Engineer: How does an antibody grip a small, acidic protein whose exposed hydrophobic side chains lie among carboxylates? The target is acyl carrier protein from Rothia: MSLDQLKELLASYLPQGSQDLDPFSSIFDAGLDSMGAFLLLDDLAAAGYQIEFTDFVAHPTLQFLREATA

The starting heavy and light variable domains are: VH: EVQLVESGGGLVQPGGSLRLSCAASGFTFDDYSMNWVRQAPGKGLEWVSYIIRGASKTYYADSVKGRFTISRDNAKNSLYLQMNSLRAEDTAVYYCARGGNVIVDSVATDPFDYWGQGTLVTVSS VL: DIVMTQSPLSLPVTPGEPASISCRSSQSLLTPIGTNFLDWYLQKPGQSPQLLIYLASVRASGVPDRFSGSGSGTDFTLKISRVEAEDVGVYYCMQLGRPPTFGQGTRLEIK

A model of the two together, with the target as the first chain:
Amino acid sequence: MSLDQLKELLASYLPQGSQDLDPFSSIFDAGLDSMGAFLLLDDLAAAGYQIEFTDFVAHPTLQFLREATA
Amino acid sequence: EVQLVESGGGLVQPGGSLRLSCAASGFTFDDYSMNWVRQAPGKGLEWVSYIIRGASKTYYADSVKGRFTISRDNAKNSLYLQMNSLRAEDTAVYYCARGGNVIVDSVATDPFDYWGQGTLVTVSS
Amino acid sequence: DIVMTQSPLSLPVTPGEPASISCRSSQSLLTPIGTNFLDWYLQKPGQSPQLLIYLASVRASGVPDRFSGSGSGTDFTLKISRVEAEDVGVYYCMQLGRPPTFGQGTRLEIK
């Protein structure tokens, strides 16, 4: 998925939206909580991308999600 | 001072509907996720529903999916639970609970750090 | 769903004595950075629940230091170093996952 596709997906998870989200910064610091992370990974699984929660917690960034959904 | 006050509980027949409200004060409401947790009389705690902070992403226990709808109005500092097609097993005290926004070592967690007093829902014919 | 199992279900304690409550999860709650998504709550008689411990071992604001949490992975313990009369109630562990699930509760009573 592109950065734009990932930002569109993330927009409903973040209180300030996703437009200004830096690809290398922690999405938790942008306002994603632990339940939000589980729901995000479920949405990605429904789109065909299996990402382990433990891998996302270790690398909670758009850059990681782009690589994992390539 | 953080306060959560539930209202809207009462007696309803099976198949009926109720709308619960939770009025929040003493904090910036739209910075926090919110939950509904219920407790049947003499029983333990059961998580019911979650709504993400500042956004409309929601999640439900399997026992209530398709019947209950969580929503929030951040302008009114209010959380809601629309309960449709009520069943006897939905009889419980319903609590609203704030998901704490805690980050430790770049890991976010949202413990239920403040709870309301609860509102009783009785589903009986 | 992750099943949370508490032991004992009933815990009579003499005031001033220690108390220990066990919680076991059906799956590991440990993250790669060494944290565990496990909370403890107390429900005093006639009250709503209150947060005691989060991340297995971190005391919530205003919780006395006689309460401590420990454990990792699947086995967790809440300890009260000296039980006071105000500690009476039902203690619940909860895992914060999908969905969140509670243990069945441990009733602490003064004997």
């Amino acid at each position: 998925m592109s950065l734009d596709q990932l930002k569109e997906l993330l927009a409903s998870y973040l209180p300030q939206g996703s437009q200004d989200l830096d690809p290398f910064s922690s999405i938790f610091d942008a306002g994603l909580d632990s339940m939000g992370a589980f729901l995000l990974l479920d949405d990605l699984a429904a789109a065909g991308y299996q990402i382990e929660f433990t891998d996302f917690v270790a690398h909670p960034t758009l850059q990681f999600l782009r690589e994992a959904t390539a | 001072e953080v306060q959560l006050v539930e209202s809207g509980g009462g007696l309803v027949q099976p198949g009926g509907s109720l709308r619960l409200s939770c009025a929040a004060s003493g904090f910036t409401f739209d910075d926090y996720s919110m939950n509904w947790v219920r407790q049947a009389p003499g029983k333990g705690l059961e998580w019911v529903s979650y709504i993400i902070r500042g956004a409309s992403k929601t999640y439900y226990a399997d026992s209530v999916k398709g019947r209950f709808t969580i929503s929030r109005d951040n302008a009114k500092n209010s959380l809601y639970l629309q309960m449709n097609s009520l069943r006897a097993e939905d009889t419980a005290v319903y609590y609203c609970a704030r998901g704490g926004n805690v980050i430790v070592d770049s890991v976010a967690t949202d413990p239920f750090d403040y709870w309301g007093q609860g509102t009783l829902v009785t589903v009986s014919s | 769903d992750i099943v949370m199992t508490q032991s004992p279900l009933s815990l009579p304690v003499t005031p001033g004595e220690p108390a220990s409550i066990s919680c076991r999860s059906s799956q590991s709650l440990l993250t790669p950075i060494g944290t565990n998504f496990l909370d403890w709550y107390l429900q005093k008689p006639g009250q709503s629940p209150q947060l005691l411990i989060y991340l297995a071992s971190v005391r919530a604001s205003g919780v006395p230091d006689r309460f401590s949490g420990s454990g990792s992975g699947t086995d967790f313990t809440l300890k009260i170093s000296r039980v006071e009369a105000e500690d009476v109630g039902v203690y619940y562990c909860m895992q914060l996952g999908r969905p969140p699930t509670f243990g069945q509760g441990t009733r602490l009573e003064i004997k």

Analyst: It has to cover those greasy patches while giving nearby polar groups suitable partners. Every structure and outcome here is a model prediction, and experiments might disagree. Numbering is sequential along each chain. Binder residues are labelled heavy or light, and all others are the target's.

Engineer: With the starting design as the reference, good or bad for binding: heavy arginine 53 to leucine with heavy serine 56 to aspartate?

Analyst: Bad, by prediction. Heavy Arg53 in CDR-H2 lies against Pro15 and hydrogen-bonds to the Gly31 backbone, while heavy Ser56 grazes Ser12. The candidate has no reliable placement, and neither substitution can be singled out.

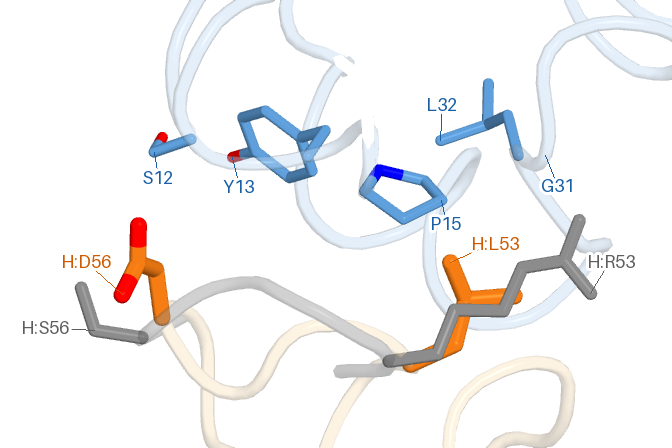
Heavy arginine 53 to leucine and serine 56 to aspartate near Ser12, Pro15 and Gly31, with old side chains gray, new ones orange and target residues blue. These views use one predicted model apiece and draw its polar contacts as dashes; the description keeps to bonds found in a majority of the models.

Engineer: Does heavy serine 106 to aspartate compromise recognition?

Analyst: Yes, predicted recognition suffers. This CDR-H3 serine only brushes Phe28, and with aspartate the binding geometry becomes uncertain. Repulsion from nearby Asp29 is a plausible cause.

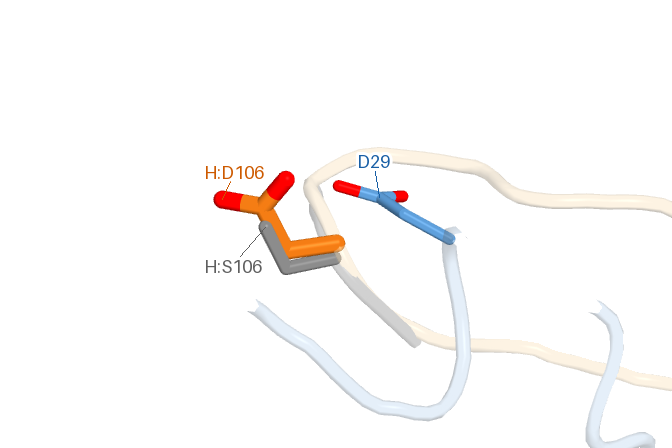
Heavy serine 106 to aspartate beside Asp29.

Engineer: What happens to affinity with heavy asparagine 101 to arginine and light threonine 31 to valine?

Analyst: Predicted affinity rises sharply, making this the reference. Neither old residue holds a steady contact. Heavy Arg101 reaches from CDR-H3 to hydrogen-bond with the backbone of Phe28, Gly31 and Leu32, while light Val31 in CDR-L1 skims Phe53 and Val57. Arginine's long reach and hydrogen-bond donors seem suited to that backbone, though the pair shares the credit.

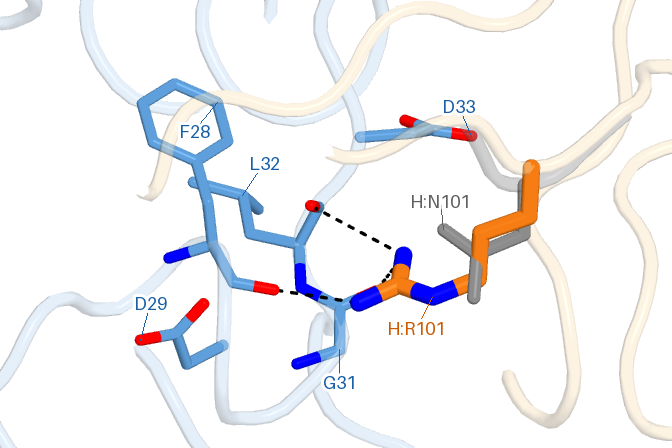
Heavy asparagine 101 to arginine near Phe28, Gly31 and Leu32.

Engineer: What are heavy isoleucine 103 to aspartate and light phenylalanine 37 to valine likely to do to binding?

Analyst: Likely diminish it. Heavy Ile103's faint touch on Phe28 and Asp29 disappears, as does light Phe37's packing against Ser34 and Phe53. Valine is probably too short, and aspartate may be unwelcome near Asp29.

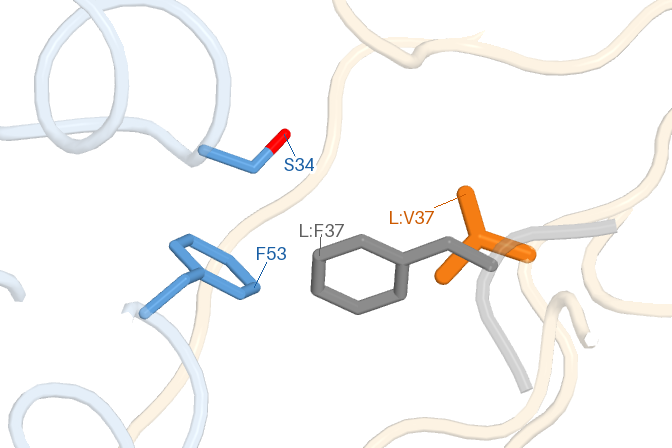
Light phenylalanine 37 to valine near Ser34 and Phe53.

Engineer: Is light arginine 98 to serine deleterious?

Analyst: No, it is predicted to be about neutral, so the reference stays. This CDR-L3 position keeps its contact with Phe38 but loses its salt bridge to Asp42, suggesting that the ion pair contributes little.

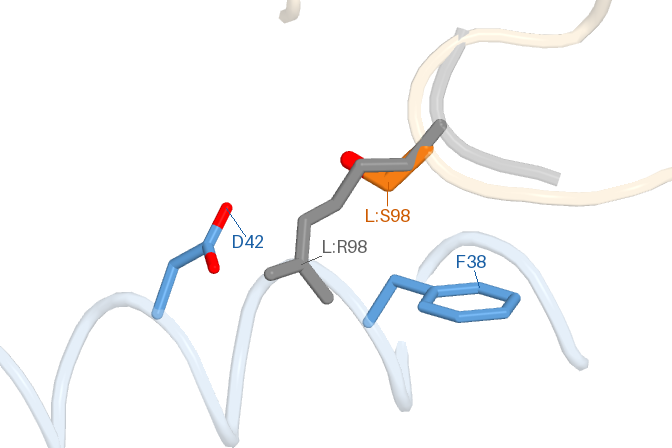
Light arginine 98 to serine near Phe38 and Asp42.

Engineer: Good or bad: heavy tyrosine 50 to leucine with heavy threonine 109 to asparagine?

Analyst: Very bad, in the model. Heavy Tyr50 hydrogen-bonds to Asp33 and rests against Met35 and Leu39, whereas leucine keeps only Met35. Either residue at heavy 109 just grazes Ser34, so I suspect the missing ring and hydroxyl.

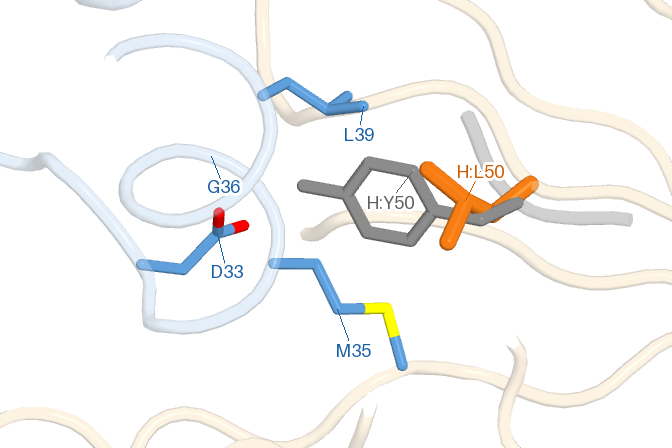
Heavy tyrosine 50 to leucine near Asp33, Met35 and Leu39.

Engineer: Do heavy isoleucine 52 to leucine and light arginine 98 to tyrosine compromise recognition?

Analyst: Yes, predicted recognition is badly compromised. Heavy Leu52 still meets Tyr13 and light Tyr98 still meets Phe38, but the Asp42 salt bridge goes, and heavy Tyr59 leaves Met35. Serine loses that bridge harmlessly, so the contacts don't readily explain such a drop.

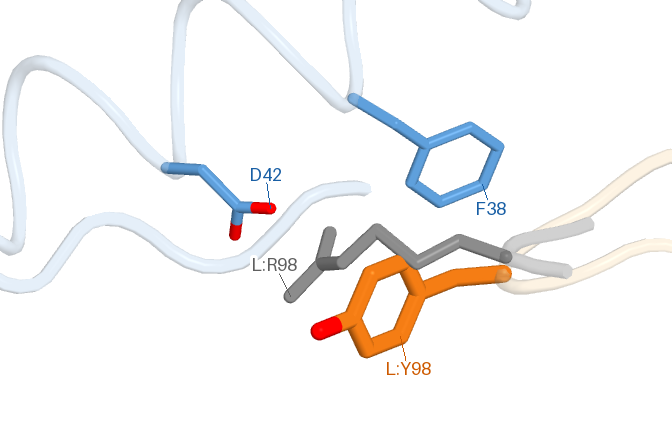
Light arginine 98 to tyrosine near Phe38 and Asp42.

Engineer: What happens to affinity with heavy tyrosine 50 to lysine and heavy threonine 109 to serine?

Analyst: Computed affinity falls steeply, and no convincing complex emerges. Lysine could in principle pair with Asp33, but it probably cannot replace the ring against Met35 and Leu39. The serine's share is unknown.

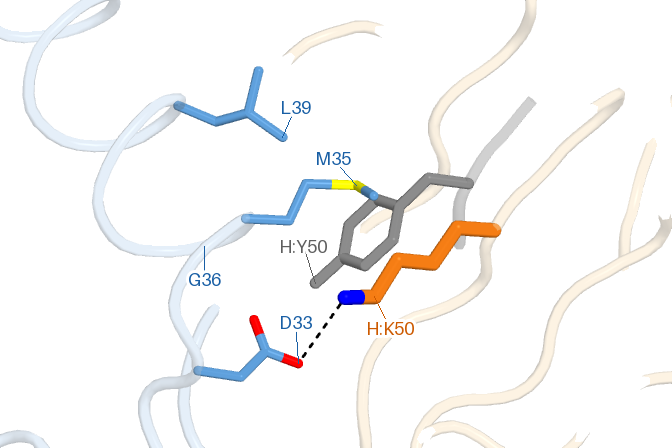
Heavy tyrosine 50 to lysine near Asp33, Met35 and Leu39.

Engineer: What are heavy glycine 54 to phenylalanine and heavy alanine 108 to glycine likely to do to binding?

Analyst: Likely diminish it greatly. Heavy Phe54 gains packing against Pro15, but heavy 108 loses most of its hold on Phe28, and heavy Arg101 lets go of Phe28 and Gly31. Removing alanine's methyl may loosen CDR-H3, although the new ring could also be responsible.

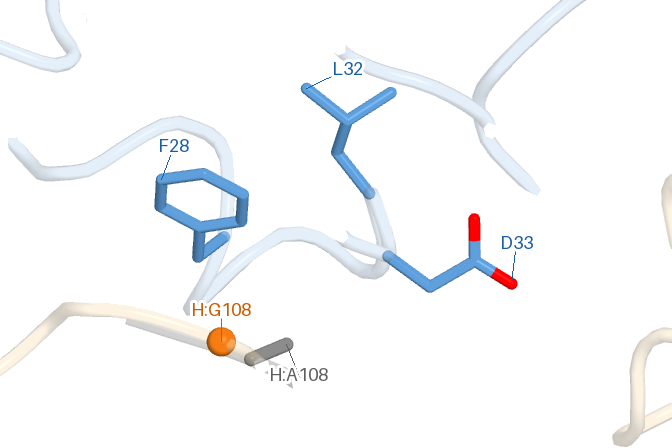
Heavy alanine 108 to glycine near Phe28, Leu32 and Asp33.

Engineer: Is heavy isoleucine 52 to asparagine deleterious?

Analyst: No, it is predicted to be advantageous, and it becomes the reference. Packing against Tyr13 gives way to a hydrogen bond with the Ser12 backbone. A small amide apparently suits this spot, even though heavy Arg101 loses its bond to Gly31.

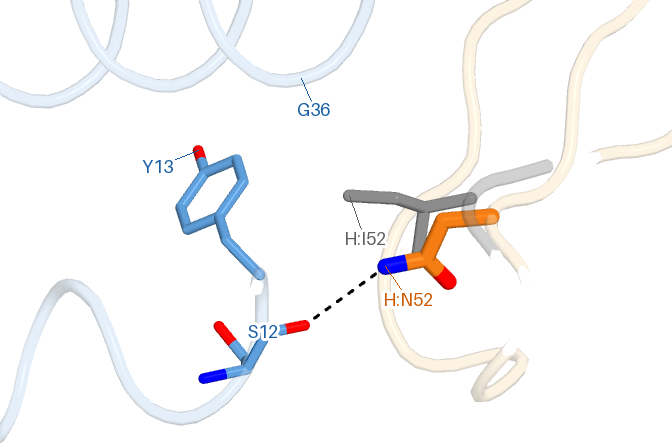
Heavy isoleucine 52 to asparagine near Ser12 and Tyr13.

Engineer: Good or bad: heavy arginine 53 to glutamine with heavy serine 56 to glycine?

Analyst: Good, by prediction, and both carry forward into the reference. Heavy Arg53 now touches only Pro15; glutamine keeps that and restores the hydrogen bond to the Gly31 backbone. Glycine gives up serine's bond to Ser12, while heavy Ser33 gains one to Asp33. The loop may simply settle better.

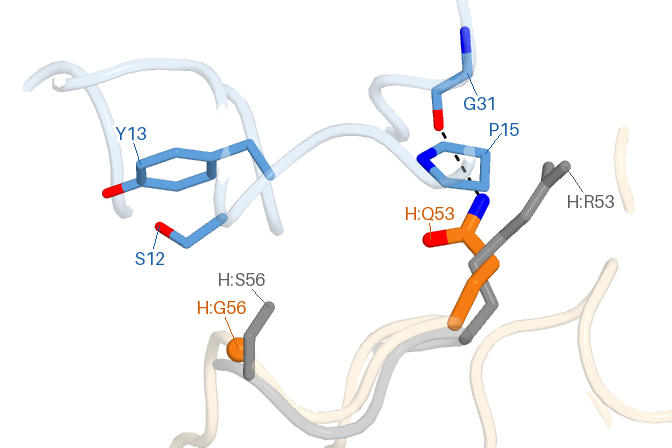
Heavy arginine 53 to glutamine and serine 56 to glycine near Ser12, Pro15 and Gly31.

Engineer: Do heavy tyrosine 50 to asparagine and heavy serine 106 to arginine compromise recognition?

Analyst: Yes, severely, in the model. Heavy Asn50 retains Met35 but loses Asp33 and Leu39. Heavy Ser106 by now hydrogen-bonds to Asp29, and arginine trades that for the Phe24 backbone. Either loss could matter.

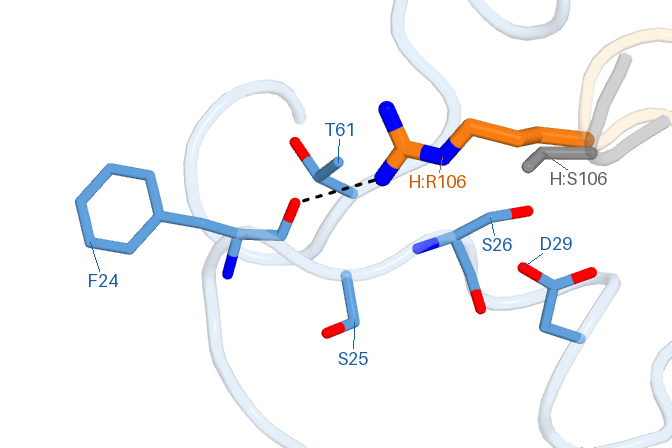
Heavy serine 106 to arginine near Phe24, Ser26 and Asp29.

Engineer: What happens to affinity with heavy isoleucine 103 to leucine and light glycine 97 to methionine?

Analyst: Predicted affinity holds about steady, and neither is kept. Heavy Leu103 sits more firmly on Phe28, and light Met97 reaches Phe53 where glycine only skims Met35 and Phe38. Light Arg98, however, loses Asp42.

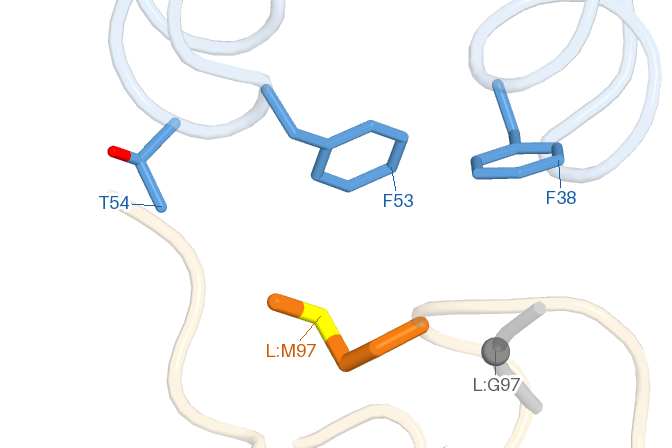
Light glycine 97 to methionine near Phe38 and Phe53.

Engineer: What is light glycine 97 to methionine likely to do to binding alone?

Analyst: Likely nothing much. Again it reaches Phe53, the Asp42 salt bridge goes, and heavy Tyr59 shifts from Met35 to Phe38. The extra bulk seems to rearrange the interface without net benefit.

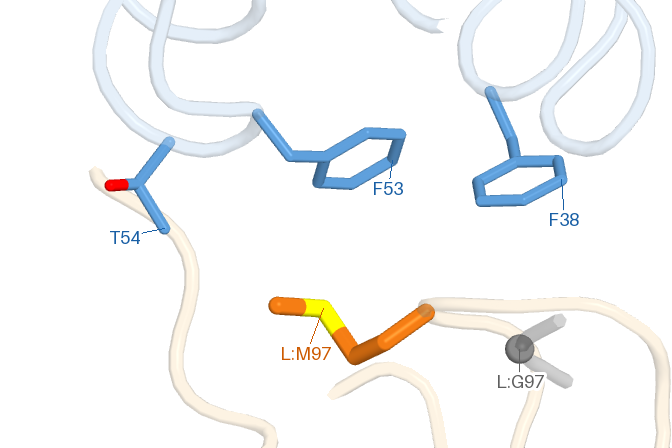
Light glycine 97 to methionine alone, near Phe38, Phe53 and Thr54.

Engineer: Is heavy aspartate 30 to serine with light proline 32 to leucine deleterious?

Analyst: No, it is computed as roughly neutral, and the reference stands. Heavy 30 makes no lasting contact either way. Light Leu32 keeps Val57 and Ala58 but drops Thr54, and heavy Ser106 loses its hydrogen bonds. New packing between light Val31 and Phe53 may compensate.

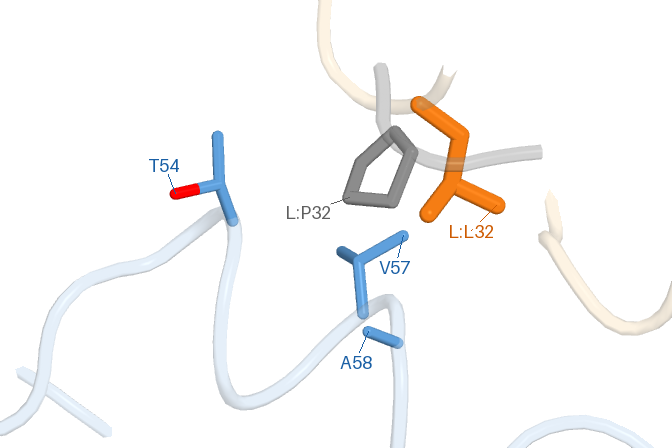
Light proline 32 to leucine near Thr54, Val57 and Ala58.

Engineer: Good or bad: heavy tyrosine 50 to glutamate with light glycine 97 to serine?

Analyst: Predicted to be very bad, with no dependable binding arrangement. Glutamate would remove the ring from Met35 and Leu39 and put a negative charge beside Asp33. That seems the likelier cause, as light 97 tolerates even methionine.

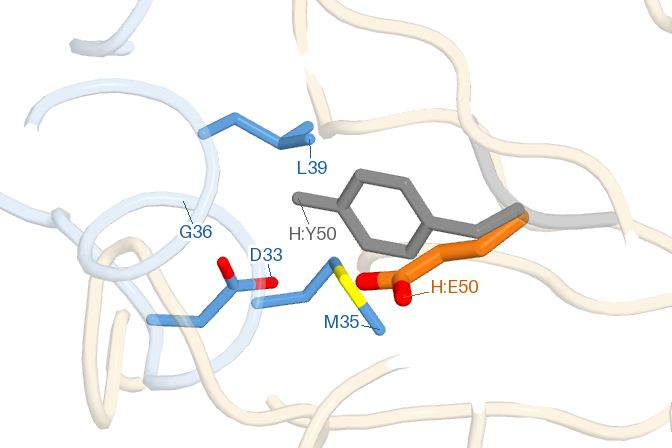
Heavy tyrosine 50 to glutamate, laid onto the reference's pose, near Asp33, Met35 and Leu39.

Engineer: Do heavy threonine 58 to asparagine and heavy alanine 108 to asparagine compromise recognition?

Analyst: Yes, modelled recognition weakens. Heavy 58 only brushes Leu39 either way. Heavy Asn108 keeps Phe28 and adds Asp33 packing and a Leu32 backbone bond, but heavy Arg101 loses Phe28 and Gly31, and heavy Gln53 leaves Pro15. The larger side chain may displace the arginine.

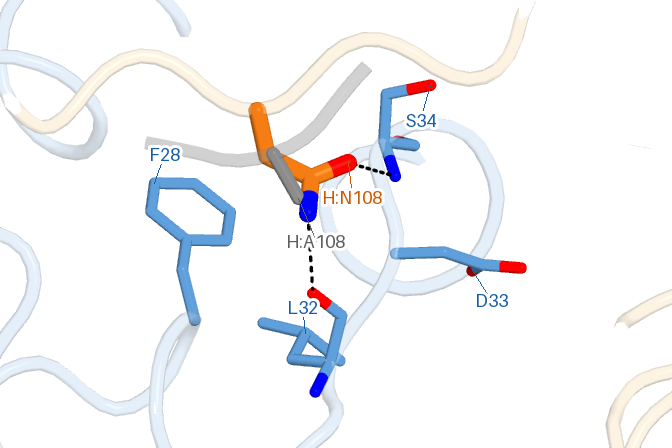
Heavy alanine 108 to asparagine near Phe28, Leu32 and Asp33.

Engineer: Which design comes out best overall?

Analyst: The one carrying heavy Asn52, Gln53, Gly56 and Arg101 with light Val31. It has a confidently modelled interface and is predicted to bind far better than the start: VH: EVQLVESGGGLVQPGGSLRLSCAASGFTFDDYSMNWVRQAPGKGLEWVSYINQGAGKTYYADSVKGRFTISRDNAKNSLYLQMNSLRAEDTAVYYCARGGRVIVDSVATDPFDYWGQGTLVTVSS VL: DIVMTQSPLSLPVTPGEPASISCRSSQSLLVPIGTNFLDWYLQKPGQSPQLLIYLASVRASGVPDRFSGSGSGTDFTLKISRVEAEDVGVYYCMQLGRPPTFGQGTRLEIK

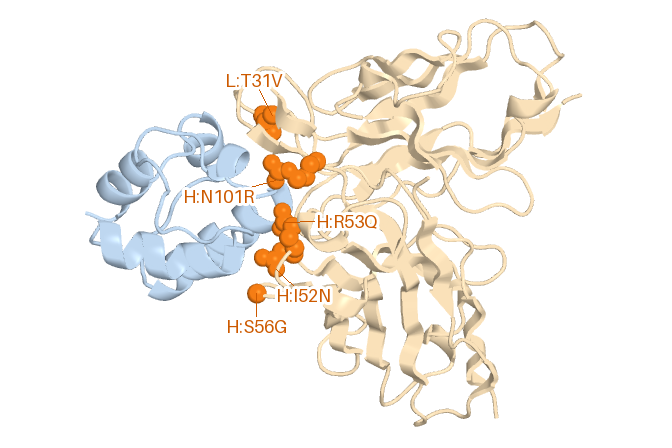
The final complex, with the target pale blue, the binder pale orange and side chains that differ from the start as orange spheres.

Engineer: So what does this target want from a binder?

Analyst: The predictions favor tyrosine at heavy 50, with its hydroxyl on Asp33 and its ring against Met35 and Leu39. Every candidate replacing it fares far worse, though each carries a second substitution. They favor hydrogen-bond donors facing the target's backbone: heavy Asn52 at Ser12, heavy Gln53 at Gly31 and heavy Arg101 at Phe28. Small residues seem to suit heavy 106 and 108, serine beside Asp29 and alanine against Phe28. Light Val31, Pro32 and Phe37 supply nonpolar cover from Phe53 to Ala58, while the salt bridge to Asp42 appears dispensable.

The predictions argue against new carboxylates near Asp29 or Asp33, and against extra contacts that come at the expense of heavy Arg101's hold on the target.